Client: Here are the two sequences I start from, a target enzyme and a nanobody meant to bind it.
Target, antibiotic biosynthesis monooxygenase from a Chloroflexota bacterium: MYAQVSSITLQPGKVDEWLAITRDAILPAAQERPGFVSALILVDREKHTGIGISIWETEADVDAVASSGFYQEQVAKVAGCLVGTAERQVLEVAIQVRR
Starting nanobody: QVQLQESGGGLVQAGGSLRLSCAASERTSSIISMGWFRQGPGKEREFAAAIFLSSGYAYYADSVKGRFTISRDNDKNTVYLQMNSLKPDDTAVYYCAAMSPYNSKFGPGTEAWGYWGQGTQVTVSS

Folding the sequences together gives this model.
Amino acid sequence: MYAQVSSITLQPGKVDEWLAITRDAILPAAQERPGFVSALILVDREKHTGIGISIWETEADVDAVASSGFYQEQVAKVAGCLVGTAERQVLEVAIQVRR
Amino acid sequence: QVQLQESGGGLVQAGGSLRLSCAASERTSSIISMGWFRQGPGKEREFAAAIFLSSGYAYYADSVKGRFTISRDNDKNTVYLQMNSLKPDDTAVYYCAAMSPYNSKFGPGTEAWGYWGQGTQVTVSS
């Protein structure tokens, strides 16, 4: 499995708007893509930073998220909430533990 | 190599309209979005509008929303910025920019855009 990690800085006062767009528009669209497994949306409300982690079945699935323009289009949906750019990384899920 | 060429800038009175064009030298899978930034006198370059070439999804800075419309003609590798209801504060050099899917940074910030035109001057007189 592979993780896409998206890191952002948010304008002051835009955290809840970012979370609402993510919940209502971005995550529903992501769940429709081939190979989507799960996601975590992390926030630091004091620093106004956010991290979106999405888990994908294969490297090809997560690579297509960016190469298709899908990831960038989701970033565009929250562009009004951001300071600067979103930073994207792809990492292999080496160890996962669930209860 | 992608080269971007802007045209359509000029002098216009407040309340007027202009249409900018940006032609890309080639159609490649290395370009997923094209857009416009602007830099006013003594100001930093700021995002104005962009469009995703495949889907046609367009987005705008708050300062131009409702007045500017971005569109694309994929057969000509060209995007257009229709600027209506122009204000003196819209006076700037307008830069065409293009986004690659292979960058690690994305969004309305300048770091997300890997290809840039030379700019075209838009001057709005009162």
Where does the nanobody sit?

Consultant: It sits on a target helix running from Ala66 to Ala79, and on the nearby strand from Ala86 to Arg88. The helix offers small alanines beside polar Gln72 and acidic Glu73. The strand edge offers backbone, plus the charges of Glu87 and Arg88. On the nanobody, numbered sequentially, CDR1 reaches the helix through Ile32 and CDR2 through Phe52, Ser55, Tyr57 and Tyr59. CDR3 spans helix and strand, with Phe106 at its centre. All of this, structures and binding effects alike, is calculated; none of it has been measured.

Client: The first variant changes CDR2 twice: Phe52→Tyr, which adds a hydroxyl, and Tyr59→Phe, which removes one. What do the old residues touch?

Consultant: Phe52 lies against the target's Gln72, Glu73 and Ala76; Tyr59 covers Ala76 and Ala79. The pair is predicted to weaken binding greatly, so the starting design remains the baseline. The model finds no dependable placement for this variant, so its new contacts can't be read, nor the blame divided.

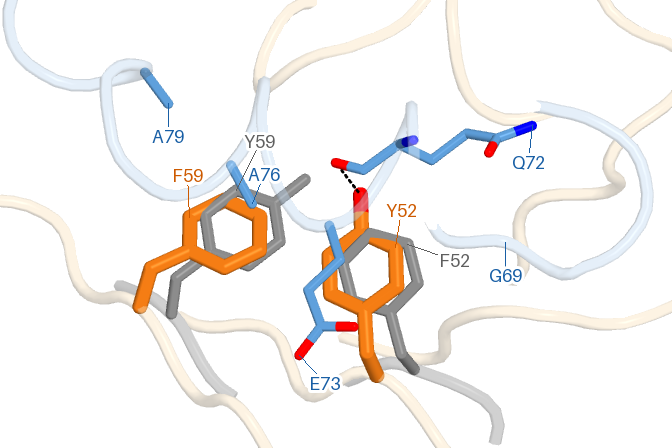
Phe52→Tyr and Tyr59→Phe, with the old side chains in gray, the new ones in orange and the target's Gly69, Gln72, Glu73, Ala76 and Ala79 in blue. These views use one predicted model apiece and draw its polar contacts as dashes; the text counts only contacts that most of the models share.

Client: Next, Phe52→Glu in CDR2 together with Phe106→Leu in CDR3. One brings in a negative charge; the other swaps an aromatic ring for a smaller greasy chain.

Consultant: Phe52 has the helix contacts just described. Phe106 touches the target's Tyr71, Gln72 and Arg88, while its backbone pairs with that of Ala86. The modelled interaction gets far weaker, and the baseline stands. Again no reliable pose emerges. A likely contributor is Glu52's negative charge, which would land near the target's own Glu73, but the substitutions aren't separated.

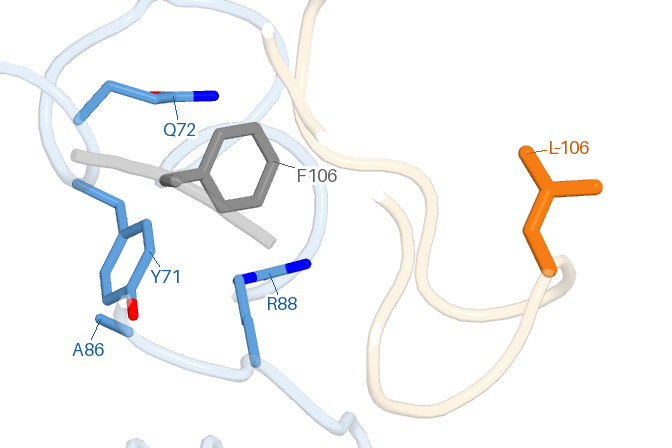
Phe106→Leu, laid onto the earlier design's pose, near the target's Tyr71, Gln72, Ala86 and Arg88.

Client: Then a single substitution in CDR1, Ile32→Val, which trims one carbon. What is at stake there?

Consultant: Ile32 rests on the target's Gly69 and Gln72. Predicted binding is essentially unchanged, so the baseline keeps Ile32. Val32 touches the same two residues, presumably because it is still greasy and nearly as large.

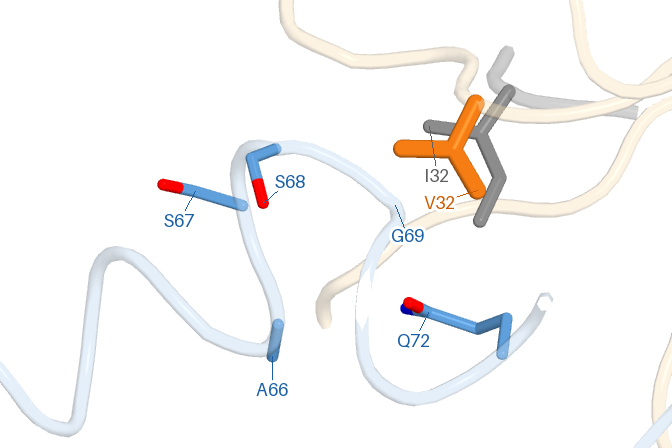
Ile32→Val beside the target's Ala66, Ser67, Ser68, Gly69 and Gln72.

Client: The next variant has two CDR3 substitutions: Ser104→Gln, a longer polar chain, and Phe106→Val, a much smaller greasy one.

Consultant: Ser104 hydrogen-bonds to the target's Glu87 and pairs backbone to backbone with Arg88. Phe106 has the contacts already given. Together the substitutions are predicted to strengthen binding, and this variant becomes the baseline. Gln104 keeps the backbone pairing but loses the Glu87 bond. Val106 also keeps its backbone pairing, and exchanges Arg88 for Val75 on the helix. Perhaps a compact greasy residue suits that spot, though the pair can't assign credit.

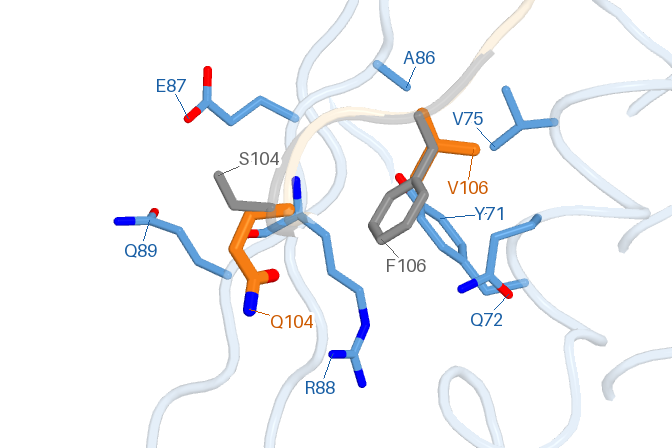
Ser104→Gln and Phe106→Val near the target's Tyr71, Gln72, Val75, Ala86, Glu87, Arg88 and Gln89.

Client: Now Lys105→Leu, removing a positive charge, with Val106→Phe, restoring the ring.

Consultant: Lys105 lies along the target's Thr85 and Glu87; Val106 touches Tyr71, Gln72 and Val75. This variant is predicted to weaken binding greatly, and the baseline holds. Yet Leu105 still reaches Thr85 and Glu87, Phe106 returns to Arg88, and Tyr57 gains contact with Lys77. Contact lists alone don't explain the drop. One plausible cost is losing a positive charge beside acidic Glu87.

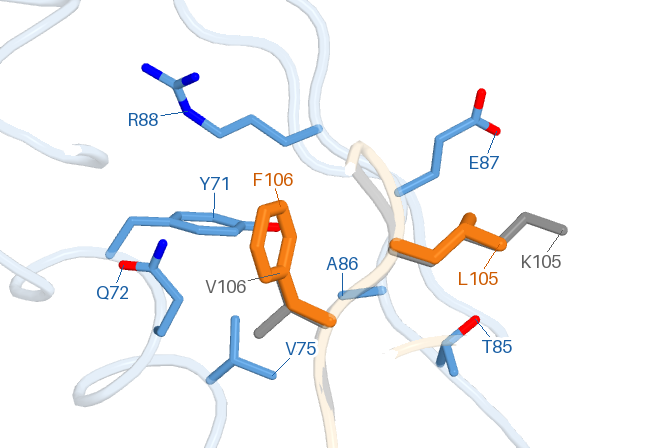
Lys105→Leu and Val106→Phe near the target's Tyr71, Gln72, Val75, Thr85, Ala86, Glu87 and Arg88.

Client: What about Ile32→Val again, this time with Gln104→Thr, a shorter side chain that keeps a hydroxyl?

Consultant: Ile32 still covers Gly69 and Gln72, and Gln104 holds Arg88 through backbone alone. The modelled interaction gets stronger, so both substitutions enter the baseline. Val32 repeats the old contacts. Thr104 keeps the backbone pairing and regains a hydrogen bond to the target's Glu87. Elsewhere, Tyr57 reaches Lys77, and Lys105 no longer packs along Glu87. Since Ile32→Val alone made no difference earlier, Thr104 is the likelier source of the gain, though it isn't tested by itself.

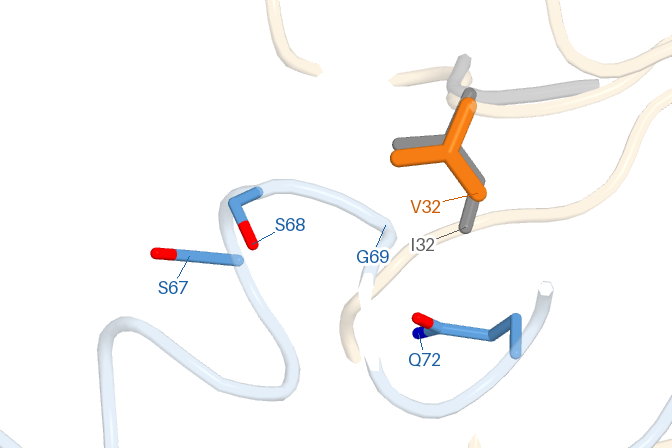
Ile32→Val beside the target's Ser67, Ser68, Gly69 and Gln72.

Client: The following variant combines Val32→Ser, greasy to polar, with Val106→Phe.

Consultant: Val32 touches Gly69 and Gln72; Val106 sits on Tyr71, Gln72 and Val75. Binding is predicted to weaken greatly, leaving the baseline as it was. The model can't place this variant convincingly. Ser32 would offer less greasy surface, but Phe106 changes too, so the cause stays open.

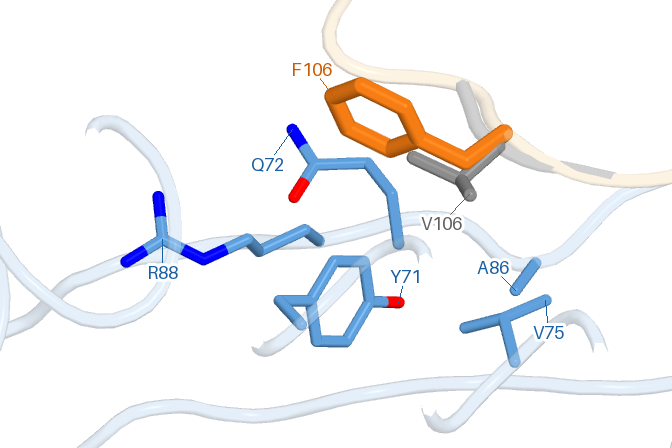
Val106→Phe near the target's Tyr71, Gln72, Val75, Ala86 and Arg88.

Client: Ser100→Tyr puts a large aromatic side chain early in CDR3. Does Ser100 do much?

Consultant: Very little: it only grazes the target's Gln72. Even so, the substitution is predicted to weaken binding, and Ser100 stays in the baseline. Tyr100 finds no lasting contact of its own. Around it, the backbone of Pro101 gains a hydrogen bond to Gln72 and Tyr102 meets Ser67, but Lys105 loses its salt bridge with Glu87. The bulk of tyrosine may disturb the loop, at the expense of that charge pair.

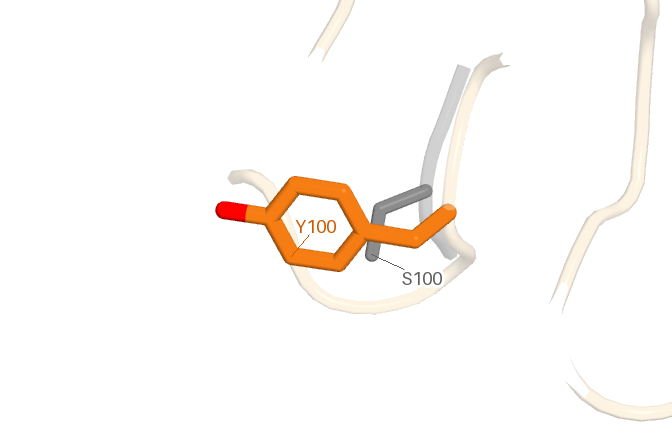
Ser100→Tyr in CDR3, where no target residue is close enough to be drawn.

Client: Tyr59→Phe returns, now alone. It removes only the hydroxyl.

Consultant: Tyr59 packs against the target's Ala76 and Ala79. Predicted binding stays about level, and the baseline keeps Tyr59. Phe59 holds Ala76 but lets go of Ala79. The hydroxyl seems to matter little, as one might expect beside greasy alanines.

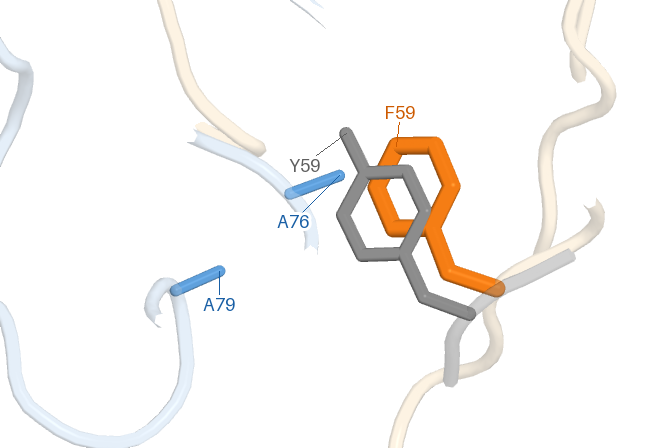
Tyr59→Phe beside the target's Ala76 and Ala79.

Client: Two more in CDR3: Lys105→Arg, which keeps the positive charge, and Pro108→Tyr, which adds a bulky ring.

Consultant: Lys105 packs on Thr85 and forms a salt bridge with Glu87, while Pro108 covers Ala79. The modelled interaction gets weaker, so neither substitution is kept. Arg105 makes only slight contact with Thr85, Ala86 and Glu87, and Tyr108 spreads over Ala79 and Gly80. Losing the salt bridge is a reasonable suspect, though Tyr108 may share the blame.

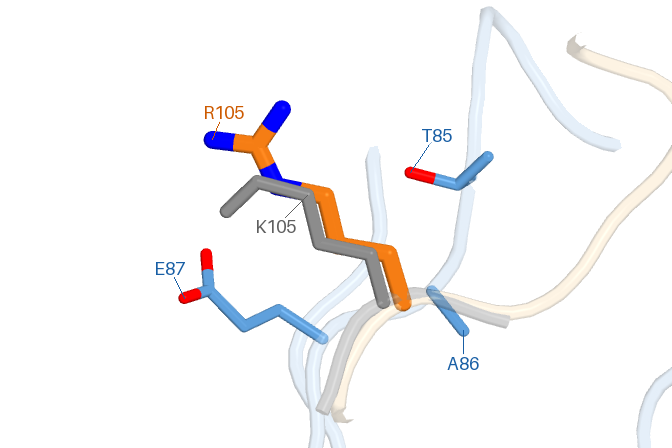
Lys105→Arg near the target's Thr85, Ala86 and Glu87.

Client: Tyr57→Asn swaps a large CDR2 ring for a small polar side chain. What does the ring hold?

Consultant: It lies against the target's Glu73 and Lys77. Predicted binding barely moves, and the baseline retains Tyr57. Asn57 gives up Lys77 but hydrogen-bonds to Glu73, and neighbouring Tyr59 now bonds to Glu73 as well. These new polar contacts probably offset the lost packing.

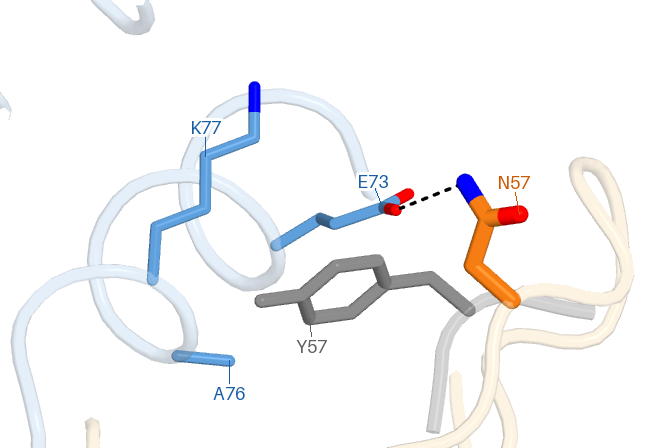
Tyr57→Asn near the target's Glu73, Ala76 and Lys77.

Client: Phe52→Tyr on its own, then. Is the added hydroxyl tolerated?

Consultant: Phe52 still packs on Gln72, Glu73 and Ala76. The substitution is predicted to weaken binding greatly, so Phe52 stays. Surprisingly, Tyr52 keeps all three contacts and its side chain even hydrogen-bonds to the backbone of Gln72. The contacts don't account for the loss; the cost of burying a polar hydroxyl is one possibility.

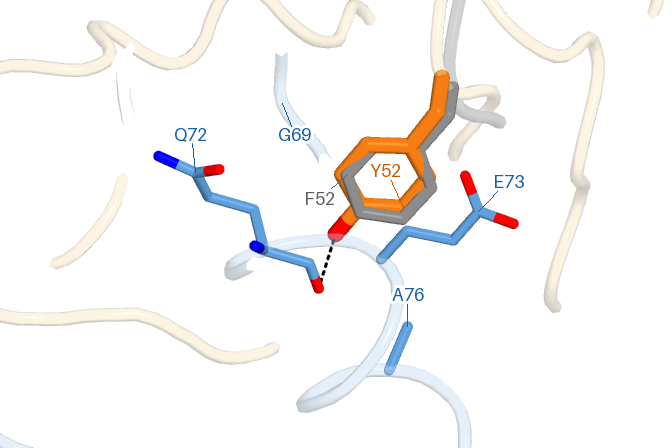
Phe52→Tyr beside the target's Gly69, Gln72, Glu73 and Ala76.

Client: Next come Thr104→Lys, adding a positive charge, and Ala112→Ile, adding greasy bulk near the end of CDR3.

Consultant: Thr104 bonds to Glu87 and pairs with Arg88's backbone; Ala112 just brushes Thr85. The pair is predicted to weaken binding, and the baseline is unchanged. Lys104 keeps only the backbone pairing, and Ile112 still just brushes Thr85. Val32 loses Gln72, Pro108 loses Ala79, and Lys105 packs on Glu87 without its salt bridge. A second lysine close to Arg88 and Lys105 probably crowds positive charge, but Ile112 can't be cleared.

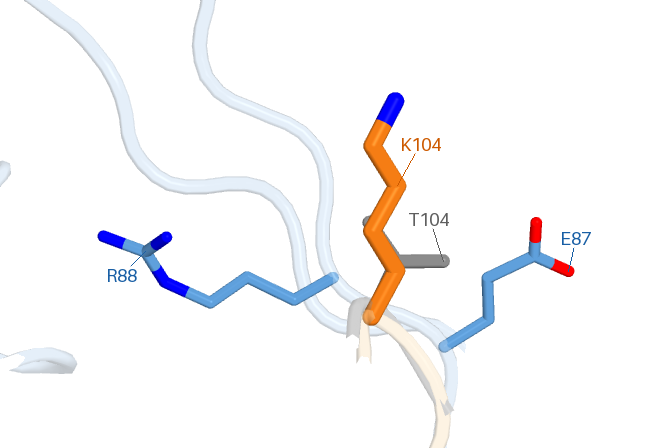
Thr104→Lys near the target's Glu87 and Arg88.

Client: Val106→Thr is a single substitution that keeps the size but trades a methyl for a hydroxyl.

Consultant: Val106 touches the target's Tyr71, Gln72 and Val75, with its backbone paired to Ala86. The modelled interaction gets stronger, and Thr106 joins the baseline. Every listed contact is the same as before, so the contacts don't show where the gain comes from. With size nearly constant, the added polarity is the natural candidate.

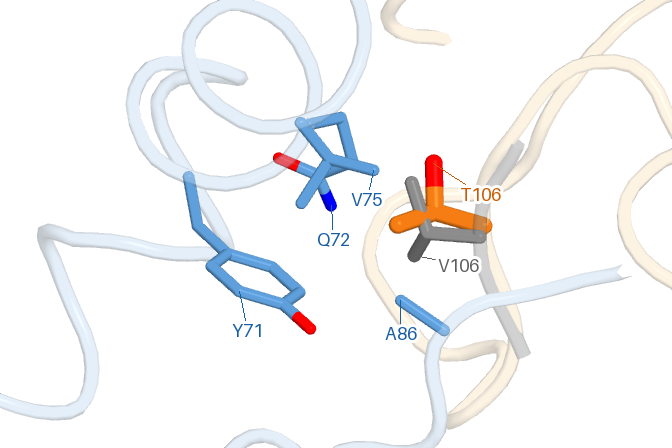
Val106→Thr near the target's Tyr71, Gln72, Val75 and Ala86.

Client: Phe52→Tyr appears once more, with Ser100→Gln, a longer polar chain.

Consultant: Phe52 has its usual three helix contacts, and Ser100 barely meets Gln72. Binding is predicted to weaken greatly; the baseline stays put. No trustworthy pose results, so Gln100's part is unknown. The outcome does agree with Tyr52 tested alone.

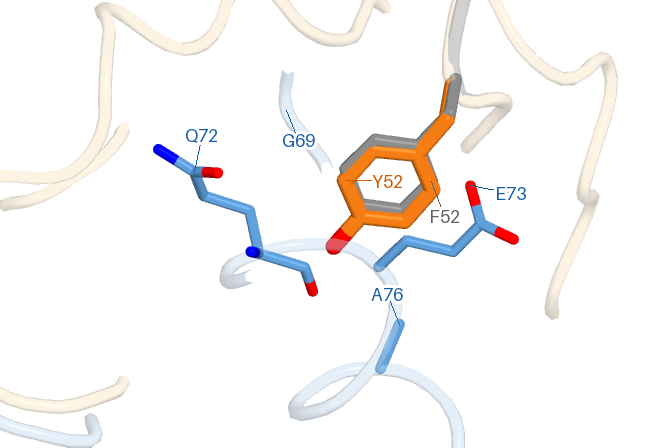
Phe52→Tyr, laid onto the earlier design's pose, beside the target's Gly69, Gln72, Glu73 and Ala76.

Client: And Phe52→Ala, which removes the ring altogether, alongside Gly107→Phe, which adds one in CDR3?

Consultant: Phe52 is as before, and Gly107 has only a marginal contact with the target's Val75. The modelled interaction gets far weaker, and both old residues remain. The variant has no pose worth interpreting. Losing Phe52's greasy surface would plausibly hurt, but a bulky ring in place of glycine could also do harm.

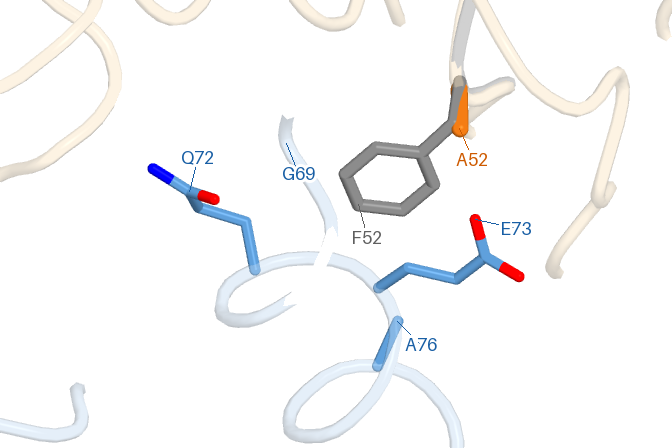
Phe52→Ala, laid onto the earlier design's pose, beside the target's Gly69, Gln72, Glu73 and Ala76.

Client: Phe52→Tyr with Pro108→Asn, a polar replacement in CDR3?

Consultant: Phe52 holds its three residues and Pro108 covers Ala79. The variant is predicted to weaken binding, though less severely than Tyr52 did alone, and the baseline survives. Tyr52 keeps the packing without the extra hydrogen bond. Asn108 hardly meets Ala79, perhaps because it is more polar, and Lys105 loses Thr85. The shares of the two substitutions stay unresolved.

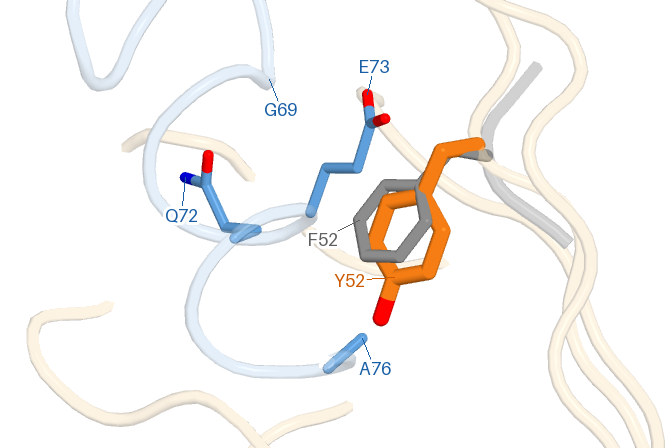
Phe52→Tyr beside the target's Gly69, Gln72, Glu73 and Ala76.

Client: Which design comes out best overall?

Consultant: The baseline carrying Val32, Thr104 and Thr106. Its predicted binding is far stronger than the starting design's, and its modelled interface is confident. Whether it binds in reality is unknown.
Final nanobody: QVQLQESGGGLVQAGGSLRLSCAASERTSSIVSMGWFRQGPGKEREFAAAIFLSSGYAYYADSVKGRFTISRDNDKNTVYLQMNSLKPDDTAVYYCAAMSPYNTKTGPGTEAWGYWGQGTQVTVSS

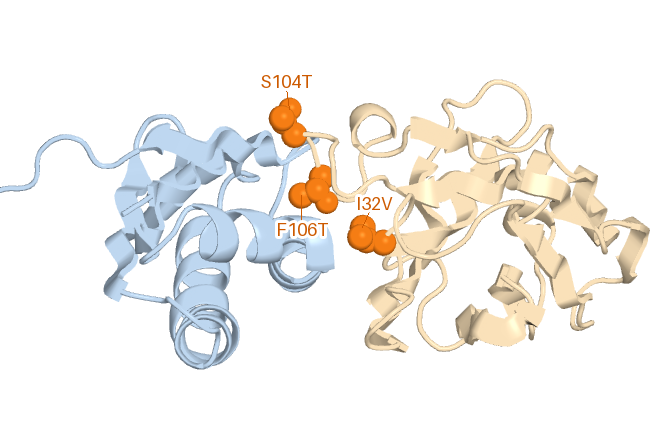
The whole final complex, with the target in pale blue, the nanobody in pale orange and the side chains that differ from the start as orange spheres.

Client: So what does this target want from a binder?

Consultant: The predictions favor a greasy aromatic at 52, against Gln72, Glu73 and Ala76. It should be Phe: Tyr alone costs a great deal, and Glu and Ala fail in pairs. At 106, facing Tyr71, Gln72 and Val75, they favor a small side chain, with Thr better than Val. Variants with Phe or Leu there do badly, but always with a partner substitution.

At 104, Thr looks best, joining a Glu87 hydrogen bond to backbone pairing with Arg88, though it's never isolated; avoid Lys. At 105, keep Lys for Glu87; Leu and Arg appear only in losing pairs. Pro108 suits Ala79, with the same caveat about its replacements. Keep residue 100 small, since Tyr weakens binding there even alone.

Position 32 accepts Ile or Val over Gly69 and Gln72, while Ser is doubtful. Positions 57 and 59 are forgiving: Asn57 and Phe59 each leave predicted binding about level. Above all, don't judge by contacts alone: Tyr52 keeps its contacts and loses, while Thr106 gains without adding any.